Mutating a nanobody against an archaeal YbjN domain-containing protein

The starting design is a nanobody of 115 residues that meets its target with all three CDR loops and a little of its framework. The target is a YbjN domain-containing protein from Archaea, possibly just one domain of it. Every structure and binding effect described here is a computer prediction, not a measurement.

Target sequence: MIEMFGRKKTVGRSSESVYSDVTKALTSKGIKFNESDAEKNTVYTTFEGDDFPVKLAITVDDELPVLCFNSLLDFQAPPNSYKEILDGLNLINSNLHFGAFILDPENGRVVFRYHFLFAEYVPSKDMILALTKMVVDIVGENDGDIKKLIPEHRFNDPMFG

Starting nanobody: QVQLVESGGALVQPGGSLRLSCAASGFTGNPLEYRWYRQAPGKEREWVAGMDVLGLSTSYEDSVKGRFTISRDDARNTVYLQMNSLKPEDTAVYYCNVKARRDYWGQGTQVTVSS

The predicted pose of the binder on its target:
């Protein structure tokens, strides 16, 4: 691969510096977060949502200059509803400017995923907060609608319970 | 238990200033927005000001713009409403609010602007 990102041995410092900026940005706004996976440059945080808590992992990739946002939705789809969810997610995703909701067929969980490429322009603390808000808003605006793609009787079906 | 506790309400003269506080606790997740509402005698509760918890925006009802400022303590989950140039029409019970799956409200704090 041709040199797309201008990476050098100092990239490791950049990743650790960006991780530190993530924690400082969240701390500056009194946001509670968990650093149990700090060795993986990851913070976990949960926000109040209209329908469900918005659970968010923010990771600074240690090889690529990417800030990764992952949000696991707070419900689990029964396997007999996967087609309805996949069809609905395609429609929802087609209207998103950023990121996508992805169904994991192994466990019925839906994850919102957004990766922000910062290349040579390390994101400011204000940019980190803006990206966090964007992700939390997208998830919070859609998680209830995604659950509604599943007919309610399927959650209570004894064959799948 | 979710708890919102307002304080700082008082009797002040027209033109005076007050700062209200709202201490928020007991939420499972981080709140996304803090809001102030007020309810004057005989009137419906009305929105006054709001602030995004990530600090990206604040908003105000037109009649309080330039006189009221919503702010937040960096290290504490405490929100303030600074009220300057108070008028008799600002007399009300002021409530702190966070909306999630349901609305959470404090008990309110009385502000009275009277000579």
């Amino acid at each position: 691969m041709i040199e797309m990102f201008g990476r050098k041995k100092t990239v490791g410092r950049s990743s650790e510096s960006v991780y530190s900026d993530v924690t400082k940005a969240l701390t500056s706004k009194g946001i509670k977060f968990n650093e149990s996976d700090a060795e993986k440059n990851t913070v976990y945080t949960t926000f109040e949502g209209d329908d469900f808590p918005v659970k968010l992992a923010i990771t600074v990739d240690d090889e690529l200059p990417v800030l990764c946002f992952n949000s696991l939705l707070d419900f689990q789809a029964p396997p007999n509803s996967y087609k309805e969810i996949l069809d609905g997610l395609n429609l929802i995703n087609s209207n998103l400017h950023f990121g996508a909701f992805i169904l994991d067929p192994e466990n019925g969980r839906v994850v919102f995923r957004y990766h922000f490429l910062f290349a040579e322009y390390v994101p400011s603390k204000d940019m980190i907060l803006a990206l966090t808000k964007m992700v939390v808003d997208i998830v919070g605006e859609n998680d209830g609608d995604i659950k509604k793609l599943i007919p309610e009787h399927r959650f209570n079906d004894p064959m799948f319970g | 238990q979710v708890q919102l506790v307002e304080s700082g309400g008082a009797l002040v003269q027209p033109g005076g200033s007050l700062r209200l506080s709202c201490a928020a606790s007991g939420f499972t997740g981080n709140p996304l927005e803090y809001r102030w509402y007020r309810q004057a005698p005989g009137k419906e509760r009305e929105w006054v000001a709001g602030m995004d918890v990530l600090g990206l925006s604040t908003s105000y009802e037109d009649s309080v713009k330039g006189r009221f400022t919503i702010s937040r303590d960096d290290a504490r989950n405490t929100v303030y409403l600074q009220m300057n140039s108070l008028k008799p029409e600002d007399t009300a019970v002021y409530y702190c609010n966070v909306k999630a799956r349901r609305d959470y409200w404090g008990q309110g704090t009385q502000v009275t602007v009277s000579s």

Residues are numbered sequentially along each chain, not by an antibody scheme. CDR1 lies along the target's Thr45 to Glu48 and reaches its Ile31 and Lys32. CDR2 rests against target Ile31, Phe47 and the helix carrying Leu129 to Lys133, while CDR3 touches target Glu48 and Asp51. Framework residues Arg72 and Asp74 hydrogen-bond to the target backbone at Lys29 and Gly30, respectively.

Each variant is made from, and compared with, the best design so far, called the template. Mutations are always in the nanobody.

1. What happens when G55T and L56R are made together in CDR2? Gly55 only grazes target Lys29, while Leu56 packs against target Leu129, Ala130 and Lys133. Result: Predicted affinity is about the same, and the template stays. Thr55 packs on target Lys133, Arg56 puts a positive charge near target Lys29, and the nanobody's Leu32 loses contact with target Glu48. Added packing may offset charge repulsion, but the two effects cannot be separated.

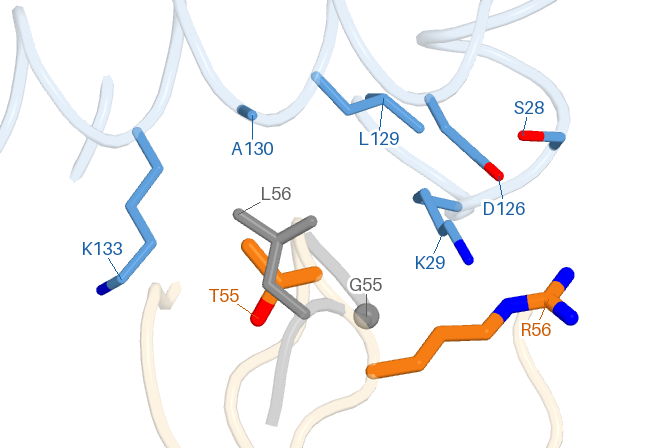
G55T and L56R near target Lys29, Leu129, Ala130 and Lys133, with old side chains in gray, new ones in orange and target residues in blue. These views use one predicted model apiece and draw its polar contacts as dashes; the text goes by what most predictions agree on, which may be fewer bonds.

2. How does the pair G29R and L56M fare? Gly29 in CDR1 hydrogen-bonds through its backbone to target Glu48, and Leu56 lies on target Leu129, Ala130 and Lys133. Result: The variant comes out ahead in the prediction and becomes the template, carrying both mutations forward. Arg29 packs on target Thr46, Glu48 and Pro53 and forms a salt bridge with Glu48, whereas Met56 finds no lasting contact. The contacts point toward the arginine, although this variant alone cannot assign the credit.

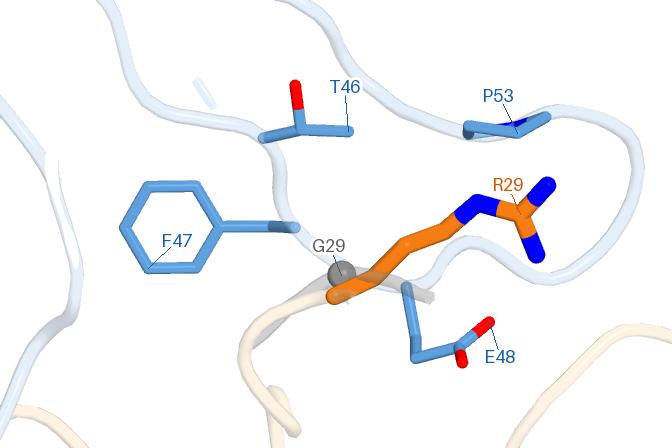
G29R beside target Thr46, Phe47, Glu48 and Pro53.

3. What does N30L do in CDR1? Asn30 packs on target Ile31, Lys32 and Phe47. It hydrogen-bonds to target Thr45 and to the backbone of Lys32 and Thr46, and its own backbone pairs with that of target Thr46 and Glu48. Result: Predicted affinity is far lower, and the model cannot place the nanobody reliably. Leucine is close to asparagine in size but lacks the amide, so it probably leaves the target's polar groups without partners.

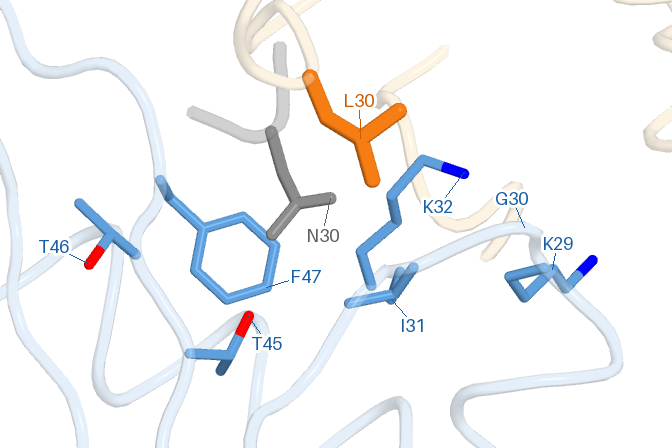
N30L among target Ile31, Lys32, Thr45, Thr46 and Phe47.

4. What is the effect of R29Q? Arg29 lies against target Thr46, Glu48 and Pro53, with a salt bridge to Glu48. Result: The prediction hardly moves, so Arg29 remains. Gln29 packs on target Thr46, Phe47 and Glu48 with no salt bridge. A long polar side chain covering this strand appears to serve about equally well with or without a charge.

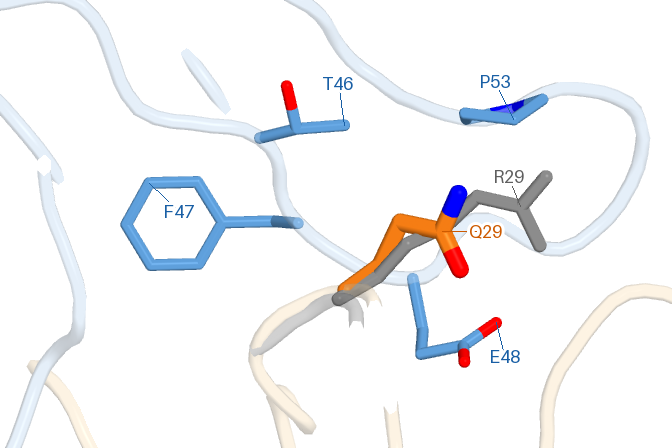
R29Q next to target Thr46, Phe47, Glu48 and Pro53.

5. How does P31G affect the complex? Pro31 in CDR1 makes only glancing contact with target Phe47 and Glu48. Result: The mutation is computed to be strongly unfavorable and is dropped. Gly31 brushes the same residues, but contacts shift elsewhere. The nanobody's Leu32 trades target Val136 for Gly49, and its Val53 gains target Ile31 and Phe47. Its Arg29 leaves target Thr46, and its Asp52 loses a salt bridge to target Lys133. Glycine's backbone freedom may loosen the loop and change how the nanobody sits.

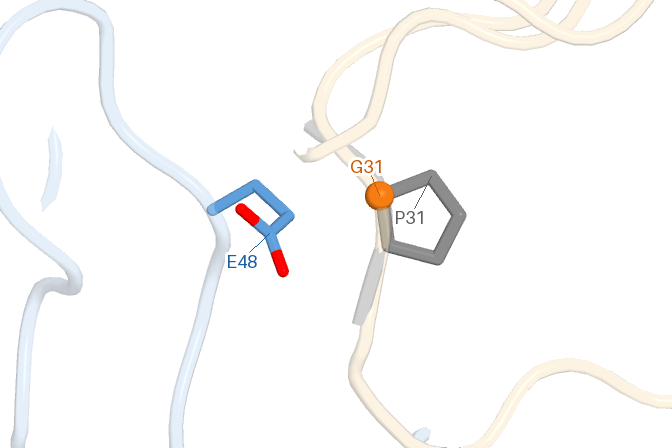
P31G near target Glu48.

6. What follows from combining F27V and L32K in CDR1? The backbone of Phe27 hydrogen-bonds to target Lys32, and the nanobody's Leu32 packs on target Phe47, Glu48 and Val136. Result: This variant falls behind in the prediction, and neither mutation is kept. Val27 scarcely reaches target Lys32, while the new lysine forms a salt bridge with target Asp50. The nanobody's Asp74 gains contact with target Ser28, but its Arg101 loses a backbone hydrogen bond to target Gly49. The salt bridge seemingly fails to repay the lost packing and hydrogen bonds, though either mutation could be responsible.

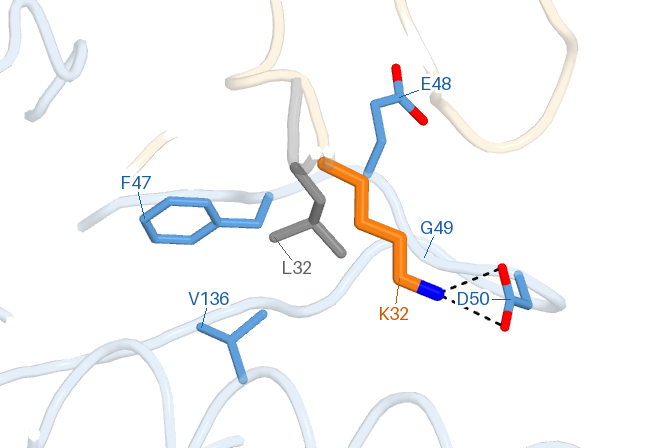
L32K with target Phe47, Glu48, Gly49, Asp50 and Val136.

7. Where do F27I and N30Y together leave the design? Phe27 makes its backbone hydrogen bond to target Lys32, and Asn30 is hydrogen-bonded between target Lys32 and the Thr45 to Glu48 stretch. Result: Far behind the template in the prediction, with no dependable binding pose. A tyrosine ring is probably too bulky to reproduce the asparagine's bonds. That would agree with N30L, but F27I may also contribute.

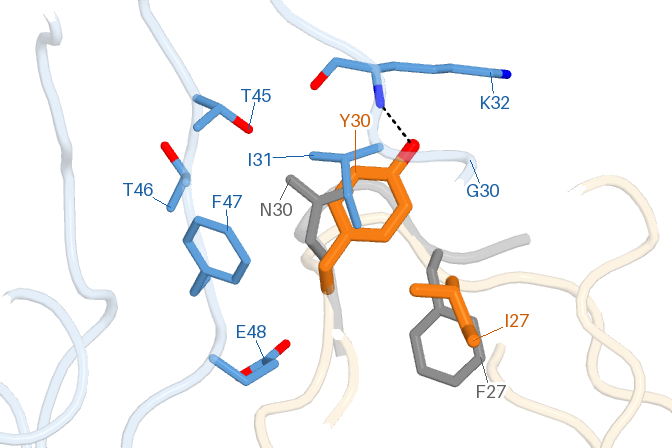
F27I and N30Y near target Ile31, Lys32, Thr45, Thr46, Phe47 and Glu48.

8. What does P31I bring? Pro31 sits just within reach of target Phe47 and Glu48. Result: The mutation is computed to be roughly neutral, and proline stays. Ile31 holds no consistent contact with the target, while the nanobody's Phe27 picks up packing on target Glu48. Set beside P31G, this suggests that the position supports loop shape: branched isoleucine restricts the backbone, as proline does and glycine does not.

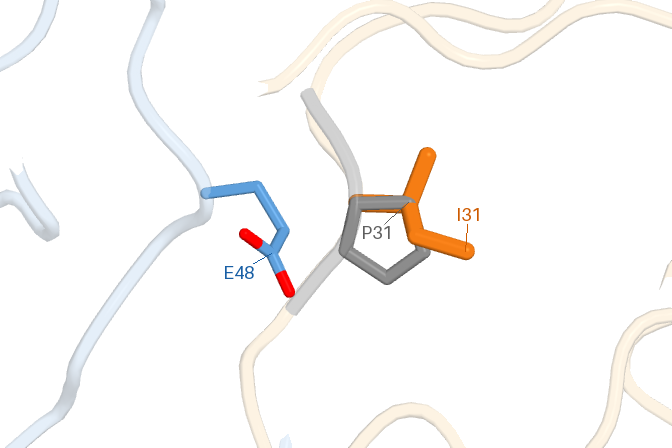
P31I near target Glu48.

9. How does the design respond to F27E with L54D? Phe27 bonds through its backbone to target Lys32, and Leu54 in CDR2 packs on target Ile31, Thr132 and Lys133. Result: Predicted affinity is much lower, and no trustworthy pose emerges. Acidic residues might seem to suit the nearby lysines, but Asp54 would press a charge against a partly nonpolar surface. That is a plausible cost, although the glutamate's share is unknown.

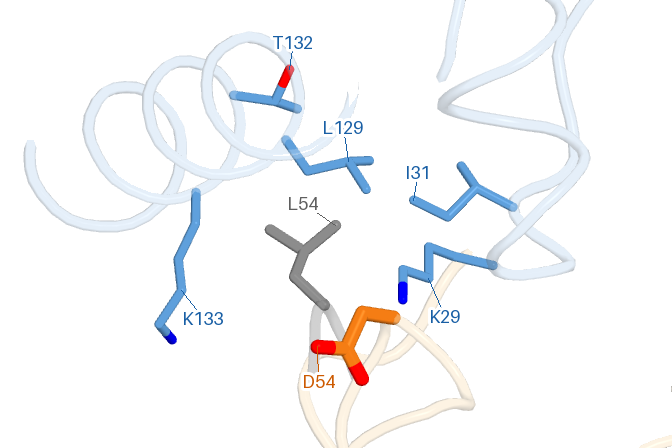
L54D beside target Lys29, Ile31, Leu129, Thr132 and Lys133.

10. What comes of N30D? Asn30 hydrogen-bonds to target Thr45 and to the target backbone at Lys32, Thr46 and Glu48. Result: The change is computed to be highly unfavorable, leaving the nanobody's placement uncertain. Aspartate has almost the same shape, but its side chain cannot donate a hydrogen bond and carries a negative charge. The site therefore seems to need the neutral amide itself.

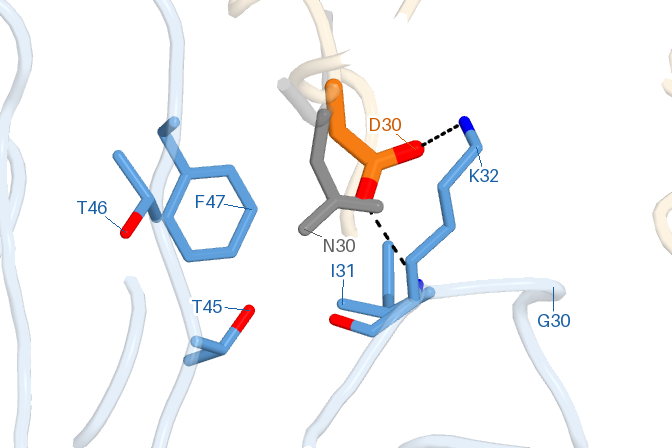
N30D among target Ile31, Lys32, Thr45, Thr46 and Phe47.

11. What is the consequence of L54G? Leu54 rests on target Ile31, Thr132 and Lys133. Result: The variant trails by a wide margin in the prediction, and the model settles on no convincing complex. Glycine removes the side chain and may also loosen CDR2. This single mutation suggests that nonpolar bulk here is an anchor, which also fits the variant containing L54D.

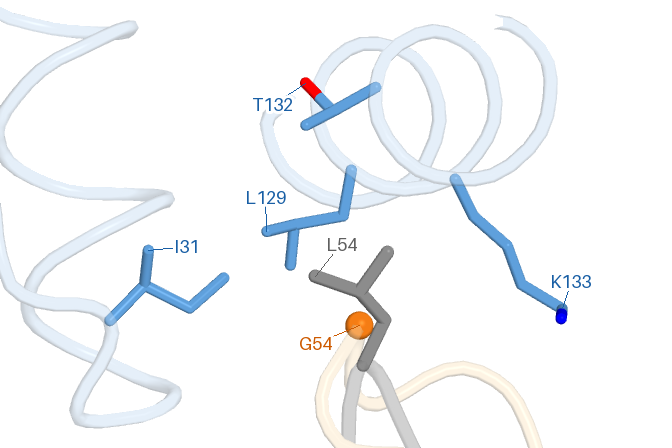
L54G facing target Ile31, Leu129, Thr132 and Lys133.

12. How does R101Y perform in CDR3? Arg101 makes a backbone-to-backbone hydrogen bond with target Gly49 and packs on target Asp50. Result: Predicted affinity is essentially unchanged, and the template is retained. Tyr101 keeps the backbone bond and packs on target Asp51 instead. Despite the acidic neighbors, a positive charge appears dispensable here.

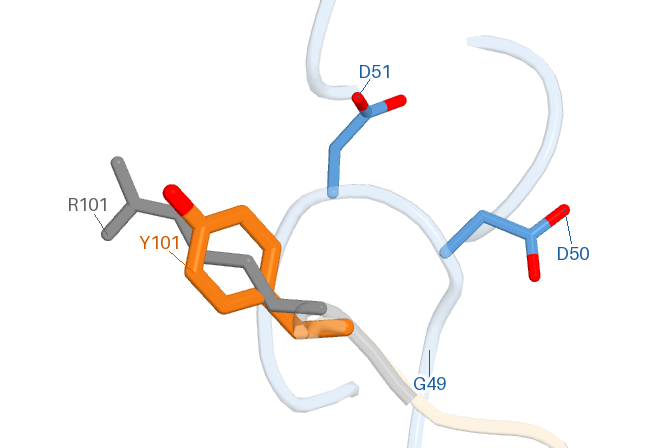
R101Y by target Gly49, Asp50 and Asp51.

13. What does the reversion R29G do, with Met56 still in place? Arg29 covers target Thr46, Glu48 and Pro53 and pairs its charge with Glu48. Result: Predicted affinity is lower, so the arginine is kept. Gly29 offers only a backbone hydrogen bond to target Glu48. This isolates a benefit from Arg29, and since glutamine does about as well, the benefit likely comes more from side-chain packing than from charge.

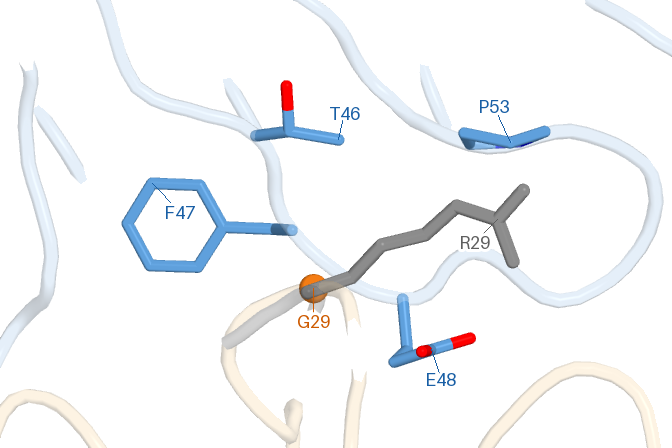
R29G beside target Thr46, Phe47, Glu48 and Pro53.

14. How does R101V compare with the template? Arg101 touches target Asp50, and its backbone bonds to that of target Gly49. Result: The mutation is computed to be favorable, and this variant is the new template. Val101 preserves the backbone bond and packs on target Asp51 and Phe52. A compact nonpolar side chain may fit this loop better, reaching a phenylalanine that neither arginine nor tyrosine packs against.

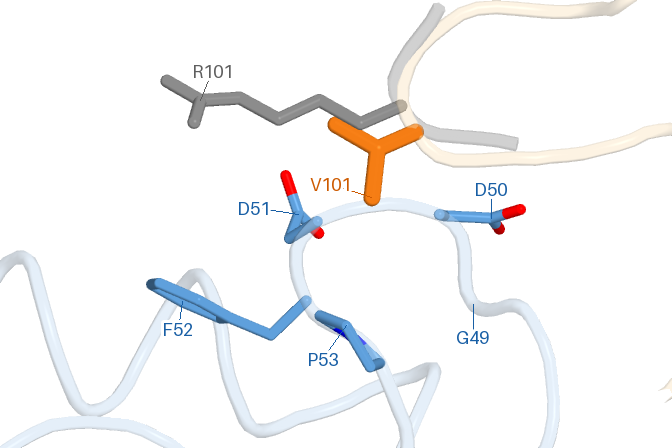
R101V with target Gly49, Asp50, Asp51, Phe52 and Pro53.

15. What happens with A100V, one position along CDR3? Ala100 packs against target Glu48. Result: Predicted affinity is sharply lower, and the pose is no longer well defined. There may be too little room for a branched side chain, and crowding could disturb the adjacent backbone bond between the nanobody's Val101 and target Gly49.

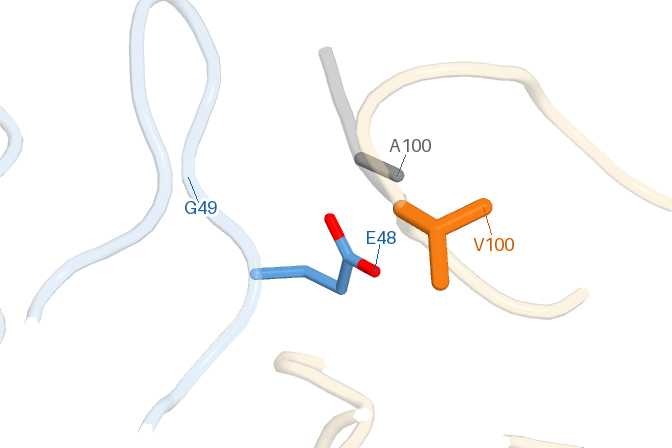
A100V next to target Glu48 and Gly49.

16. What does N30R change? Asn30 nestles against target Ile31, Lys32 and Phe47 while hydrogen-bonding to Lys32, Thr45, Thr46 and Glu48. Result: The variant ends up far behind in the prediction, without a credible docked arrangement. Arginine can donate hydrogen bonds, but it is long and charged. Like leucine, tyrosine and aspartate, it apparently cannot match asparagine's combination of short reach and neutral amide.

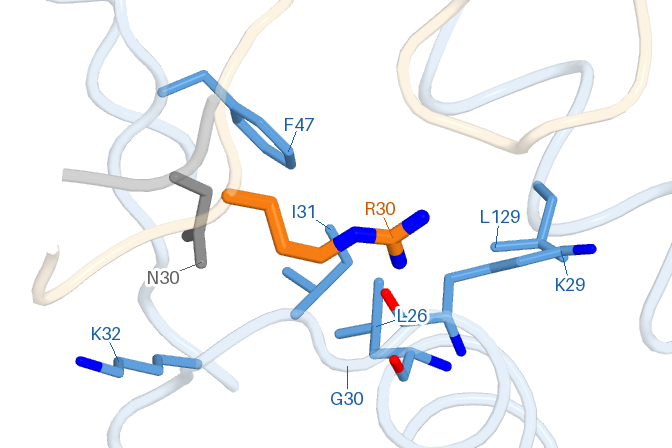
N30R, laid onto the earlier design's pose, near target Leu26, Lys29, Ile31, Lys32, Phe47 and Leu129.

17. What is the outcome of L54F? In the current template, Leu54 packs on target Ile31, Phe47, Thr132 and Lys133. Result: Predicted affinity is higher, and Phe54 joins the template. The ring keeps all those contacts and adds target Leu129. Nearby, the nanobody's Val53 gains target Ile31, and its Met56 moves from target Lys29 to Leu129 and Ala130. The larger nonpolar side chain probably fills this patch more completely, consistent with the predicted losses seen with glycine and aspartate.

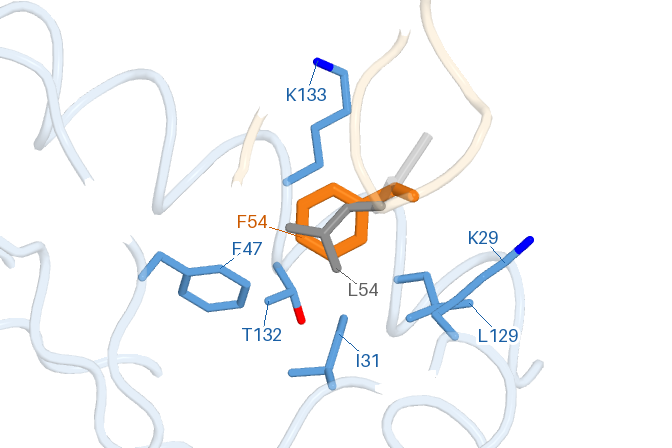
L54F among target Lys29, Ile31, Phe47, Leu129, Thr132 and Lys133.

18. What effect does Y104H have in CDR3? Tyr104 only skims target Glu48. Result: The substitution is computed to be unfavorable, and tyrosine stays. His104 has no stable target contact. The nanobody's Val53 gains target Phe47, while its Phe54 loses target Leu129. These small shifts do not clearly explain the result.

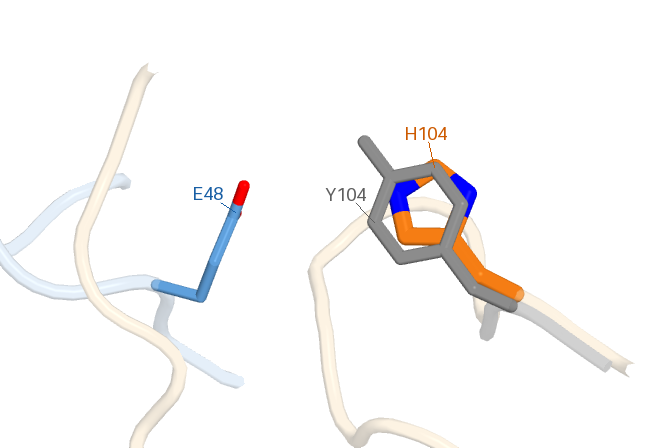
Y104H near target Glu48.

The best design overall is variant 17, which carries G29R, L54F, L56M and R101V. It comes out far ahead of the starting design in the prediction, and its interface is modelled with confidence. That interface includes salt bridges from the nanobody's Arg29, Asp52, Asp74 and Lys99 to target Glu48, Lys133, Lys29 and Asp50, respectively.

Final nanobody: QVQLVESGGALVQPGGSLRLSCAASGFTRNPLEYRWYRQAPGKEREWVAGMDVFGMSTSYEDSVKGRFTISRDDARNTVYLQMNSLKPEDTAVYYCNVKAVRDYWGQGTQVTVSS

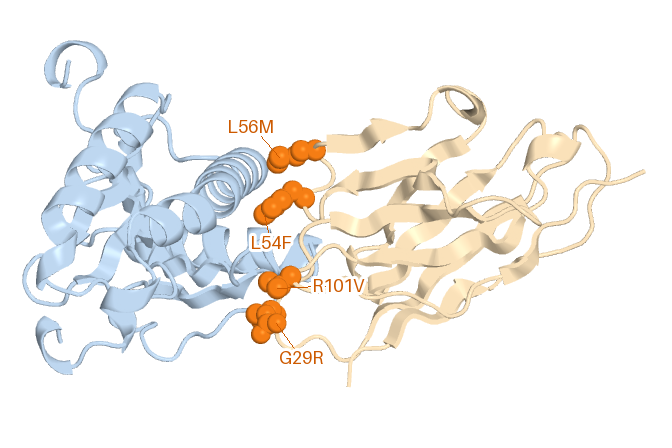
The whole final complex, with the target in pale blue, the nanobody in pale orange and the side chains that differ from the start as orange spheres.

What does this target want from a binder? The predictions favor an interface built on two anchors. One is asparagine at nanobody position 30, hydrogen-bonded between target Lys32 and the strand around Thr46. The other is a large nonpolar residue at position 54, best phenylalanine among those tried, covering target Ile31, Phe47, Leu129, Thr132 and Lys133.

Around these, the predictions favor a long polar side chain such as arginine or glutamine at nanobody position 29, and proline or isoleucine at 31. In CDR3 they favor a small alanine at 100, tyrosine over histidine at 104, and valine at 101, with its backbone bonded to target Gly49. Met56 is carried along without evidence of a benefit of its own, and Phe27 and Leu32 are worth keeping, although neither is tested alone.

The changes to avoid, on these predictions, are replacing the nanobody's Asn30, putting glycine at 29, 31 or 54, enlarging Ala100 to valine, and probably placing a charge at 54. Although the target's surface offers many charged partners, close packing and well-matched hydrogen bonds appear to count for more than extra salt bridges.